# Mutating a nanobody against a fig GST C-terminal domain-containing protein

The target is a GST C-terminal domain-containing protein from Ficus carica.

Target sequence: MFWIQCVPALWKASWSKLDERGKAVEEAIELLKFMEDELKDKFFGGETVGLVDIAGNFIAHWFPALQEFMGLEILTEEKFPKICQWSRDFVNHSVVKETLPPRGKLIAFFRTCLENGTSSTY

Starting nanobody: QVQLVESGGGLVQAGGSLRLSCTASGYTIRNSILAWYRQAPGKERELVAAIYGGFRTEYADSVKGRFTISRDNTKNTVSLQMDSLKPEDTAVYYCNALPLNSRYLRLEHFWGQGTQVTVSS

All structures and outcomes here are computed predictions, untested by experiment.

## Y52→D + R56→K

In the binder's CDR2 (numbering is sequential along each chain), Y52 hydrogen-bonds to target R21 and rests against G71 and L72. Binder R56 bonds to the backbone of target M70, close to the similarly charged R21.

With aspartate and lysine in their places, predicted affinity is higher, and this variant becomes the baseline. The nanobody shifts: D52 touches target L18 and forms a salt bridge with R21, while K56, still near R21, reaches target L114 and the W15 backbone. Charge pairing plausibly helps, though neither mutation is tested alone.

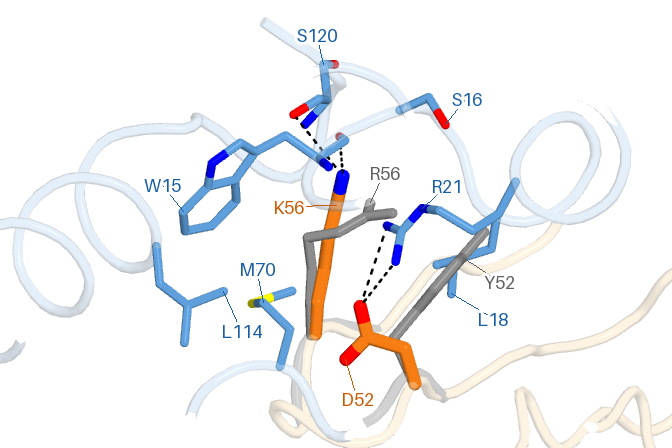
Y52→D + R56→K near target W15, L18, R21, M70 and L114, with the old binder overlaid on the new pose (old side chains gray, new orange, target blue). In every panel, a dashed line is a polar contact in that particular model; the text counts only contacts that most of the models share.

## G54→D + L100→A

Binder G54 in CDR2 and L100 in CDR3 make backbone hydrogen bonds with target M70 and E73, respectively, and L100 also lies against target V25 and L72. The variant ranks far lower and cannot be placed reliably. Crowding at 54 or lost hydrophobic contact at 100 could be responsible.

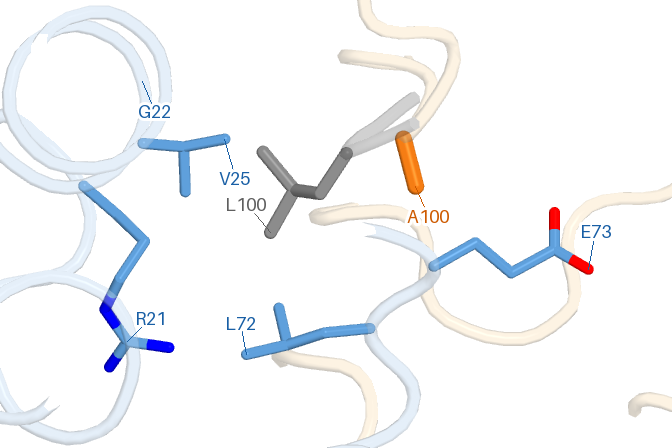
L100→A, overlaid on the baseline pose, near target V25, L72 and E73.

## E58→I + S102→L

Binder E58 touches target K17 and L18. Binder S102 nestles among target I29, I74 and K79, hydrogen-bonding to T76 and the E73 and I74 backbones. Predicted affinity is much lower, with no dependable pose. Leucine lacks serine's hydroxyl and may not fit its niche, but the two effects are not separated.

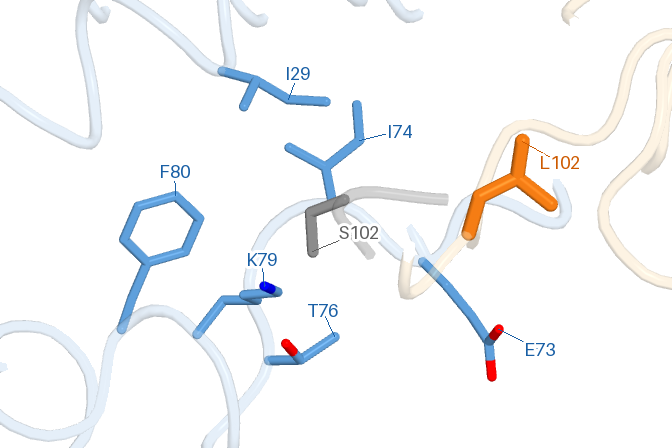
S102→L, overlaid on the baseline pose, among target I29, E73, I74, T76 and K79.

## I51→V + L100→K

Binder I51, which only grazes target L18, is shortened, and L100, against target V25 and L72, becomes lysine. The pair is expected to hurt greatly, and the binder's placement is uncertain. A charge on that hydrophobic patch is a possible cause.

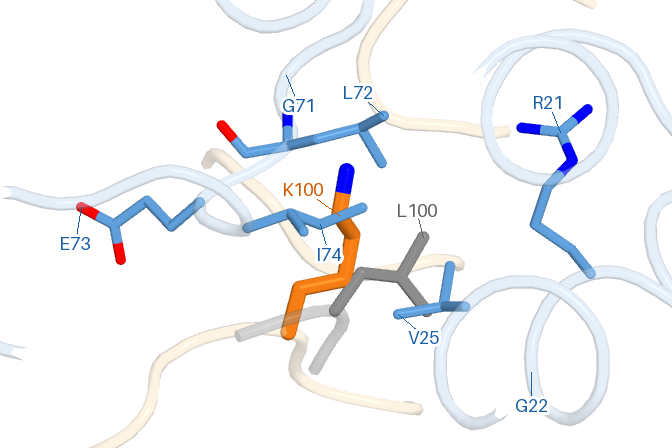
L100→K, overlaid on the baseline pose, near target R21, V25 and L72.

## I51→W

Binder I51, at the edge of target L18, now becomes tryptophan. The modelled interface deteriorates sharply. W51 still scarcely meets L18, but neighboring contacts rearrange, and binder G54 and L100 lose their backbone bonds to target M70 and E73. The large ring probably disturbs the loops indirectly.

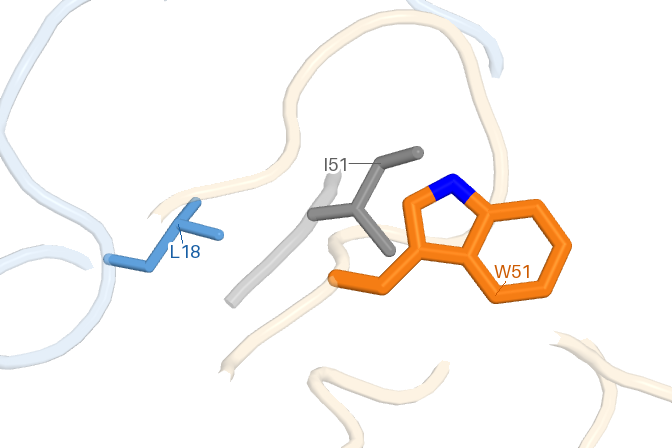
I51→W beside target L18.

## N101→T

In CDR3, binder N101 touches and hydrogen-bonds to target E73. Threonine here is expected to enhance affinity and joins the baseline. T101 keeps both interactions, and binder L100 gains contact with target R21. The branched side chain may steady the loop, though the contacts alone do not clearly explain the gain.

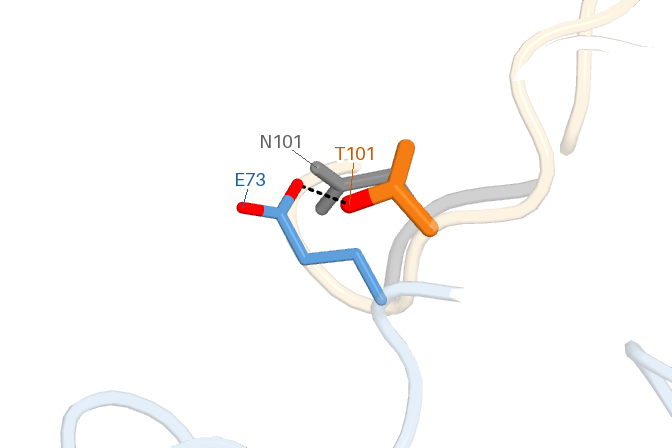
N101→T beside target E73.

## R106→Y

Binder R106 in CDR3 just brushes target E26. Tyrosine leaves predicted affinity essentially unchanged. Its contact with E26 is equally faint, suggesting that this side chain contributes little.

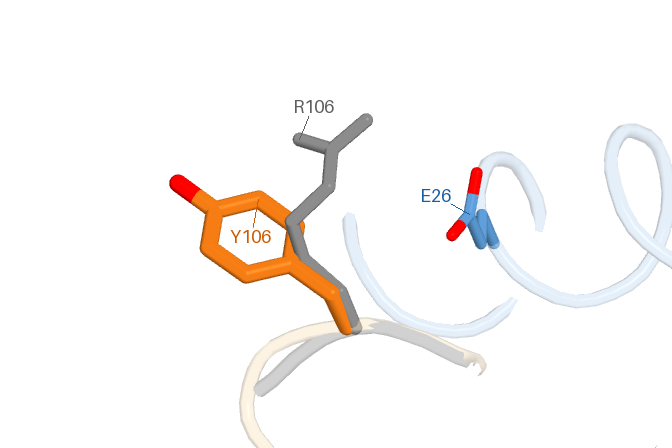
R106→Y beside target E26.

## N31→G + Y59→G

Binder N31 in CDR1 rests on target G71 and E73, while Y59 in CDR2 has no consistent target contact. The variant ranks about level with the baseline. G31 only skims target residues 70 to 72, G59 remains uninvolved, and binder T101 loses its packing against E73. The lost contacts appear dispensable in this combination.

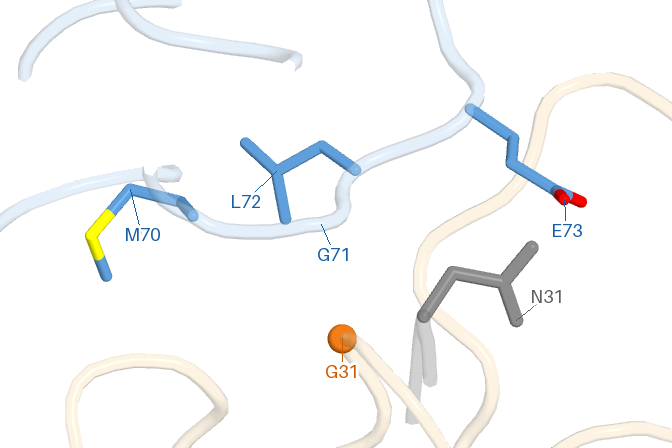
N31→G near target M70, G71, L72 and E73.

## N31→K

Lysine replaces binder N31, which lies against target G71 and E73. The modelled interface is about as good as before, so the baseline stands. K31 keeps those contacts and adds a salt bridge with target E68, while binder G54 loses its bond to M70. Gain and loss may cancel, or the bridge may be worth little in water.

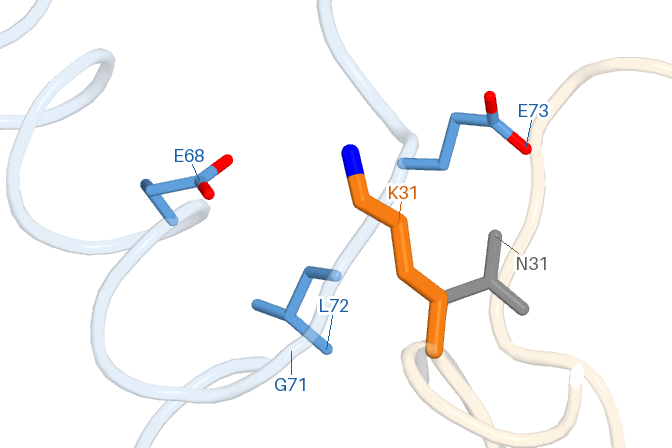
N31→K near target E68, G71 and E73.

## G54→Y

Binder G54, backbone-bonded to target M70, acquires an aromatic ring. This is expected to reduce affinity greatly. Y54 contacts target F69, M70 and L114, but the backbone bond disappears, binder K56 loses target W15 and L114, and binder L100 leaves V25. The ring seems to fit only by displacing other parts of the interface.

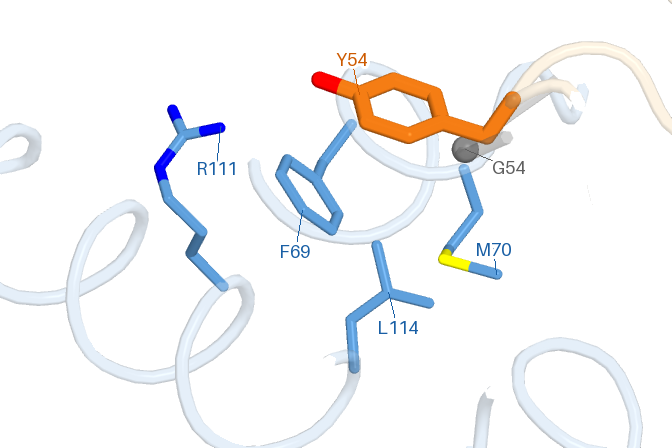
G54→Y near target F69, M70 and L114.

## R30→K + L98→K

Binder R30 in CDR1 hydrogen-bonds to the backbone of target E68, and L98 in CDR3 hardly reaches target G22. With two lysines, the design ranks far lower. K30 loses the bond and merely grazes target G71, while K98 makes no lasting contact. Although binder N31 and T101 gain bonds to the target backbone, losing arginine's reach or adding a charge at 98 may cost more.

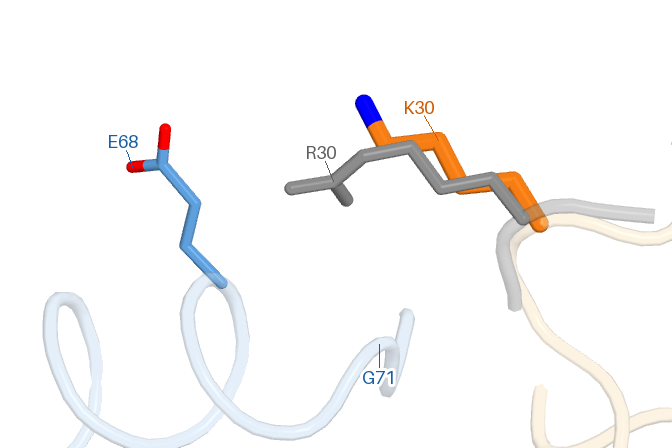
R30→K near target E68 and G71.

## D52→R + R106→K

Binder D52 touches target L18 and pairs with R21, whereas binder R106 only brushes E26. Predicted affinity falls steeply, and no reliable pose emerges. Since position 106 tolerates tyrosine, repulsion between R52 and target R21 is the likelier cause, although it is not isolated.

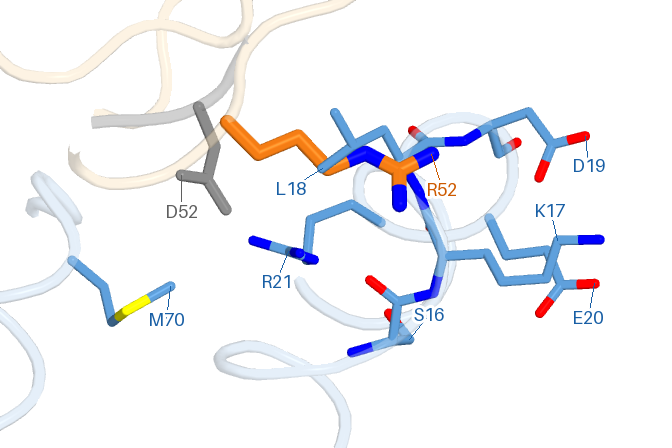
D52→R, overlaid on the baseline pose, near target L18 and R21.

## A50→H

Binder A50 in CDR2 sits against target L18. Histidine is expected neither to help nor to hurt. H50 reaches both L18 and D19, while contacts from binder E58 to target K17 and from binder L100 to target R21 lapse, perhaps an even trade.

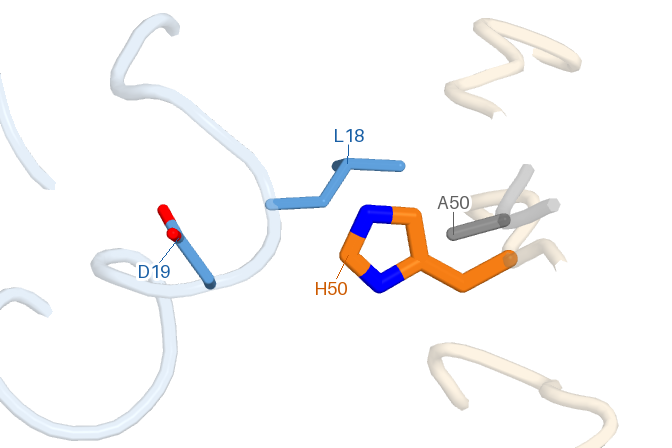
A50→H beside target L18 and D19.

## E58→A

Binder E58 contacts target K17 and L18 and bonds to the L18 backbone, but lies near the negatively charged D19. Alanine gives a similar ranking. A58 scarcely touches L18, so relief from repulsion may offset the lost contacts. This tolerance points toward S102→L in the earlier pair, although isoleucine at 58 could behave differently.

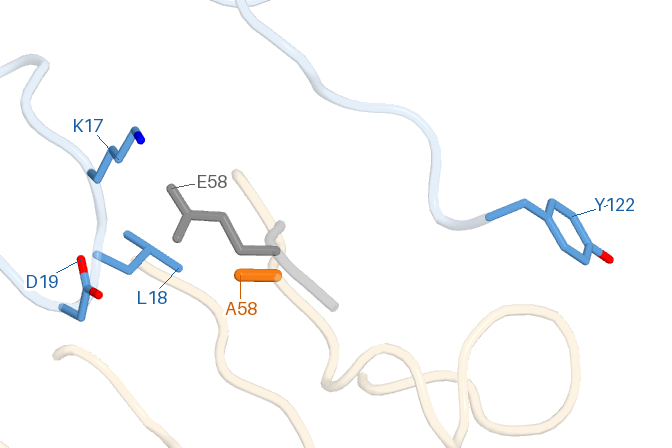
E58→A near target K17, L18 and D19.

## A50→G

Binder A50 gives up the methyl group that meets target L18. Predicted affinity holds steady. G50 retains only a marginal contact, which, together with the histidine result, suggests that size matters little here.

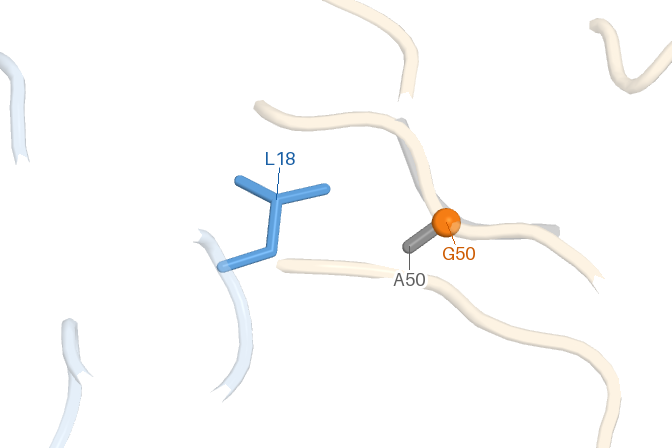
A50→G beside target L18.

## T101→L

Leucine replaces binder T101, which touches and hydrogen-bonds to target E73. The modelled interface deteriorates. L101 still lies against E73, but the hydrogen bond is gone, as is binder L100's contact with target R21. Asparagine and threonine both make that bond, so a polar side chain probably suits this position.

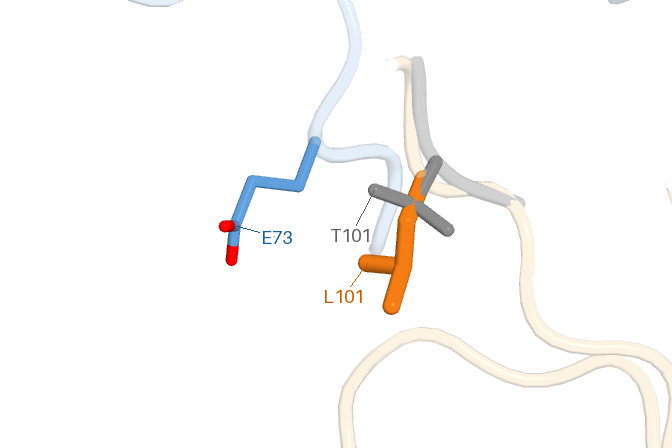
T101→L beside target E73.

## I33→V + L100→F

Binder I33 in CDR1 contacts target L18 and R21, while L100 covers target R21, V25 and L72 and bonds to the E73 backbone. The variant is expected to hurt severely and yields no trustworthy pose. Phenylalanine may fit poorly where leucine sits, though shortening I33 could also matter.

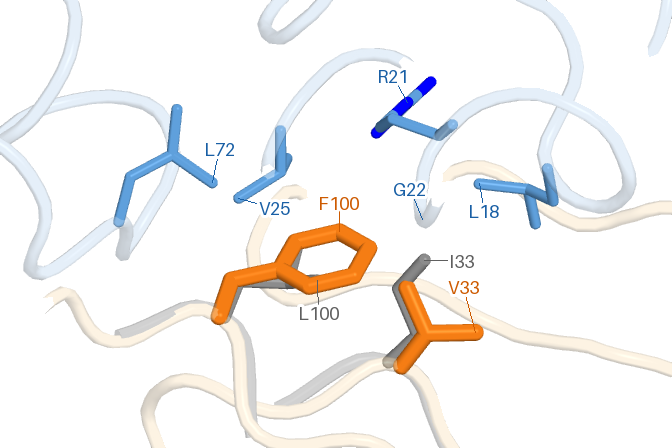
I33→V + L100→F, overlaid on the baseline pose, near target L18, R21, V25 and L72.

## Y52→D + R56→K + N101→T

The best design carries these three mutations. It ranks far higher than the starting nanobody, and its interface is predicted with moderate confidence.

Final nanobody: QVQLVESGGGLVQAGGSLRLSCTASGYTIRNSILAWYRQAPGKERELVAAIDGGFKTEYADSVKGRFTISRDNTKNTVSLQMDSLKPEDTAVYYCNALPLTSRYLRLEHFWGQGTQVTVSS

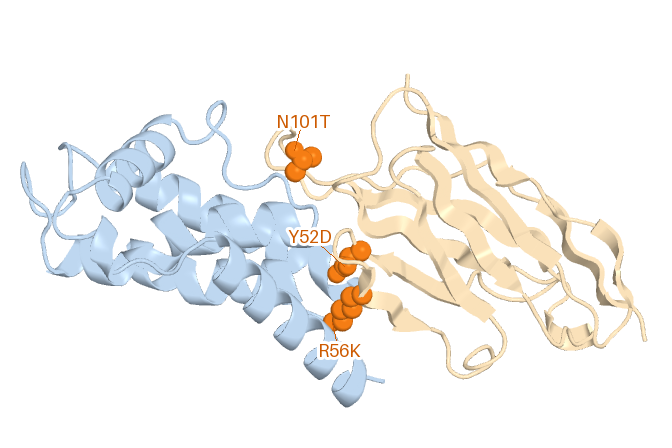
The final complex, with the target pale blue, the binder pale orange and the mutated side chains as orange spheres.

The predictions favor a binder that engages target L18 and R21 through CDR2 and pairs its CDR3 backbone with target E73. In CDR2, they prefer aspartate at 52 facing R21, together with lysine at 56, and glycine at 54. In CDR3, they prefer threonine at 101 for hydrogen bonding to E73. They also support keeping hydrophobic L100 against target V25 and L72, and small, polar S102 beside target I74 and T76, though that evidence comes from paired mutations.

Binder positions 31, 50, 58, 59 and 106 each accept at least one substitution without predicted gain or loss. The changes to avoid are large rings at 51 or 54 and leucine at 101, and, less certainly, a positive charge at 52 or lysines at 30 and 98 together.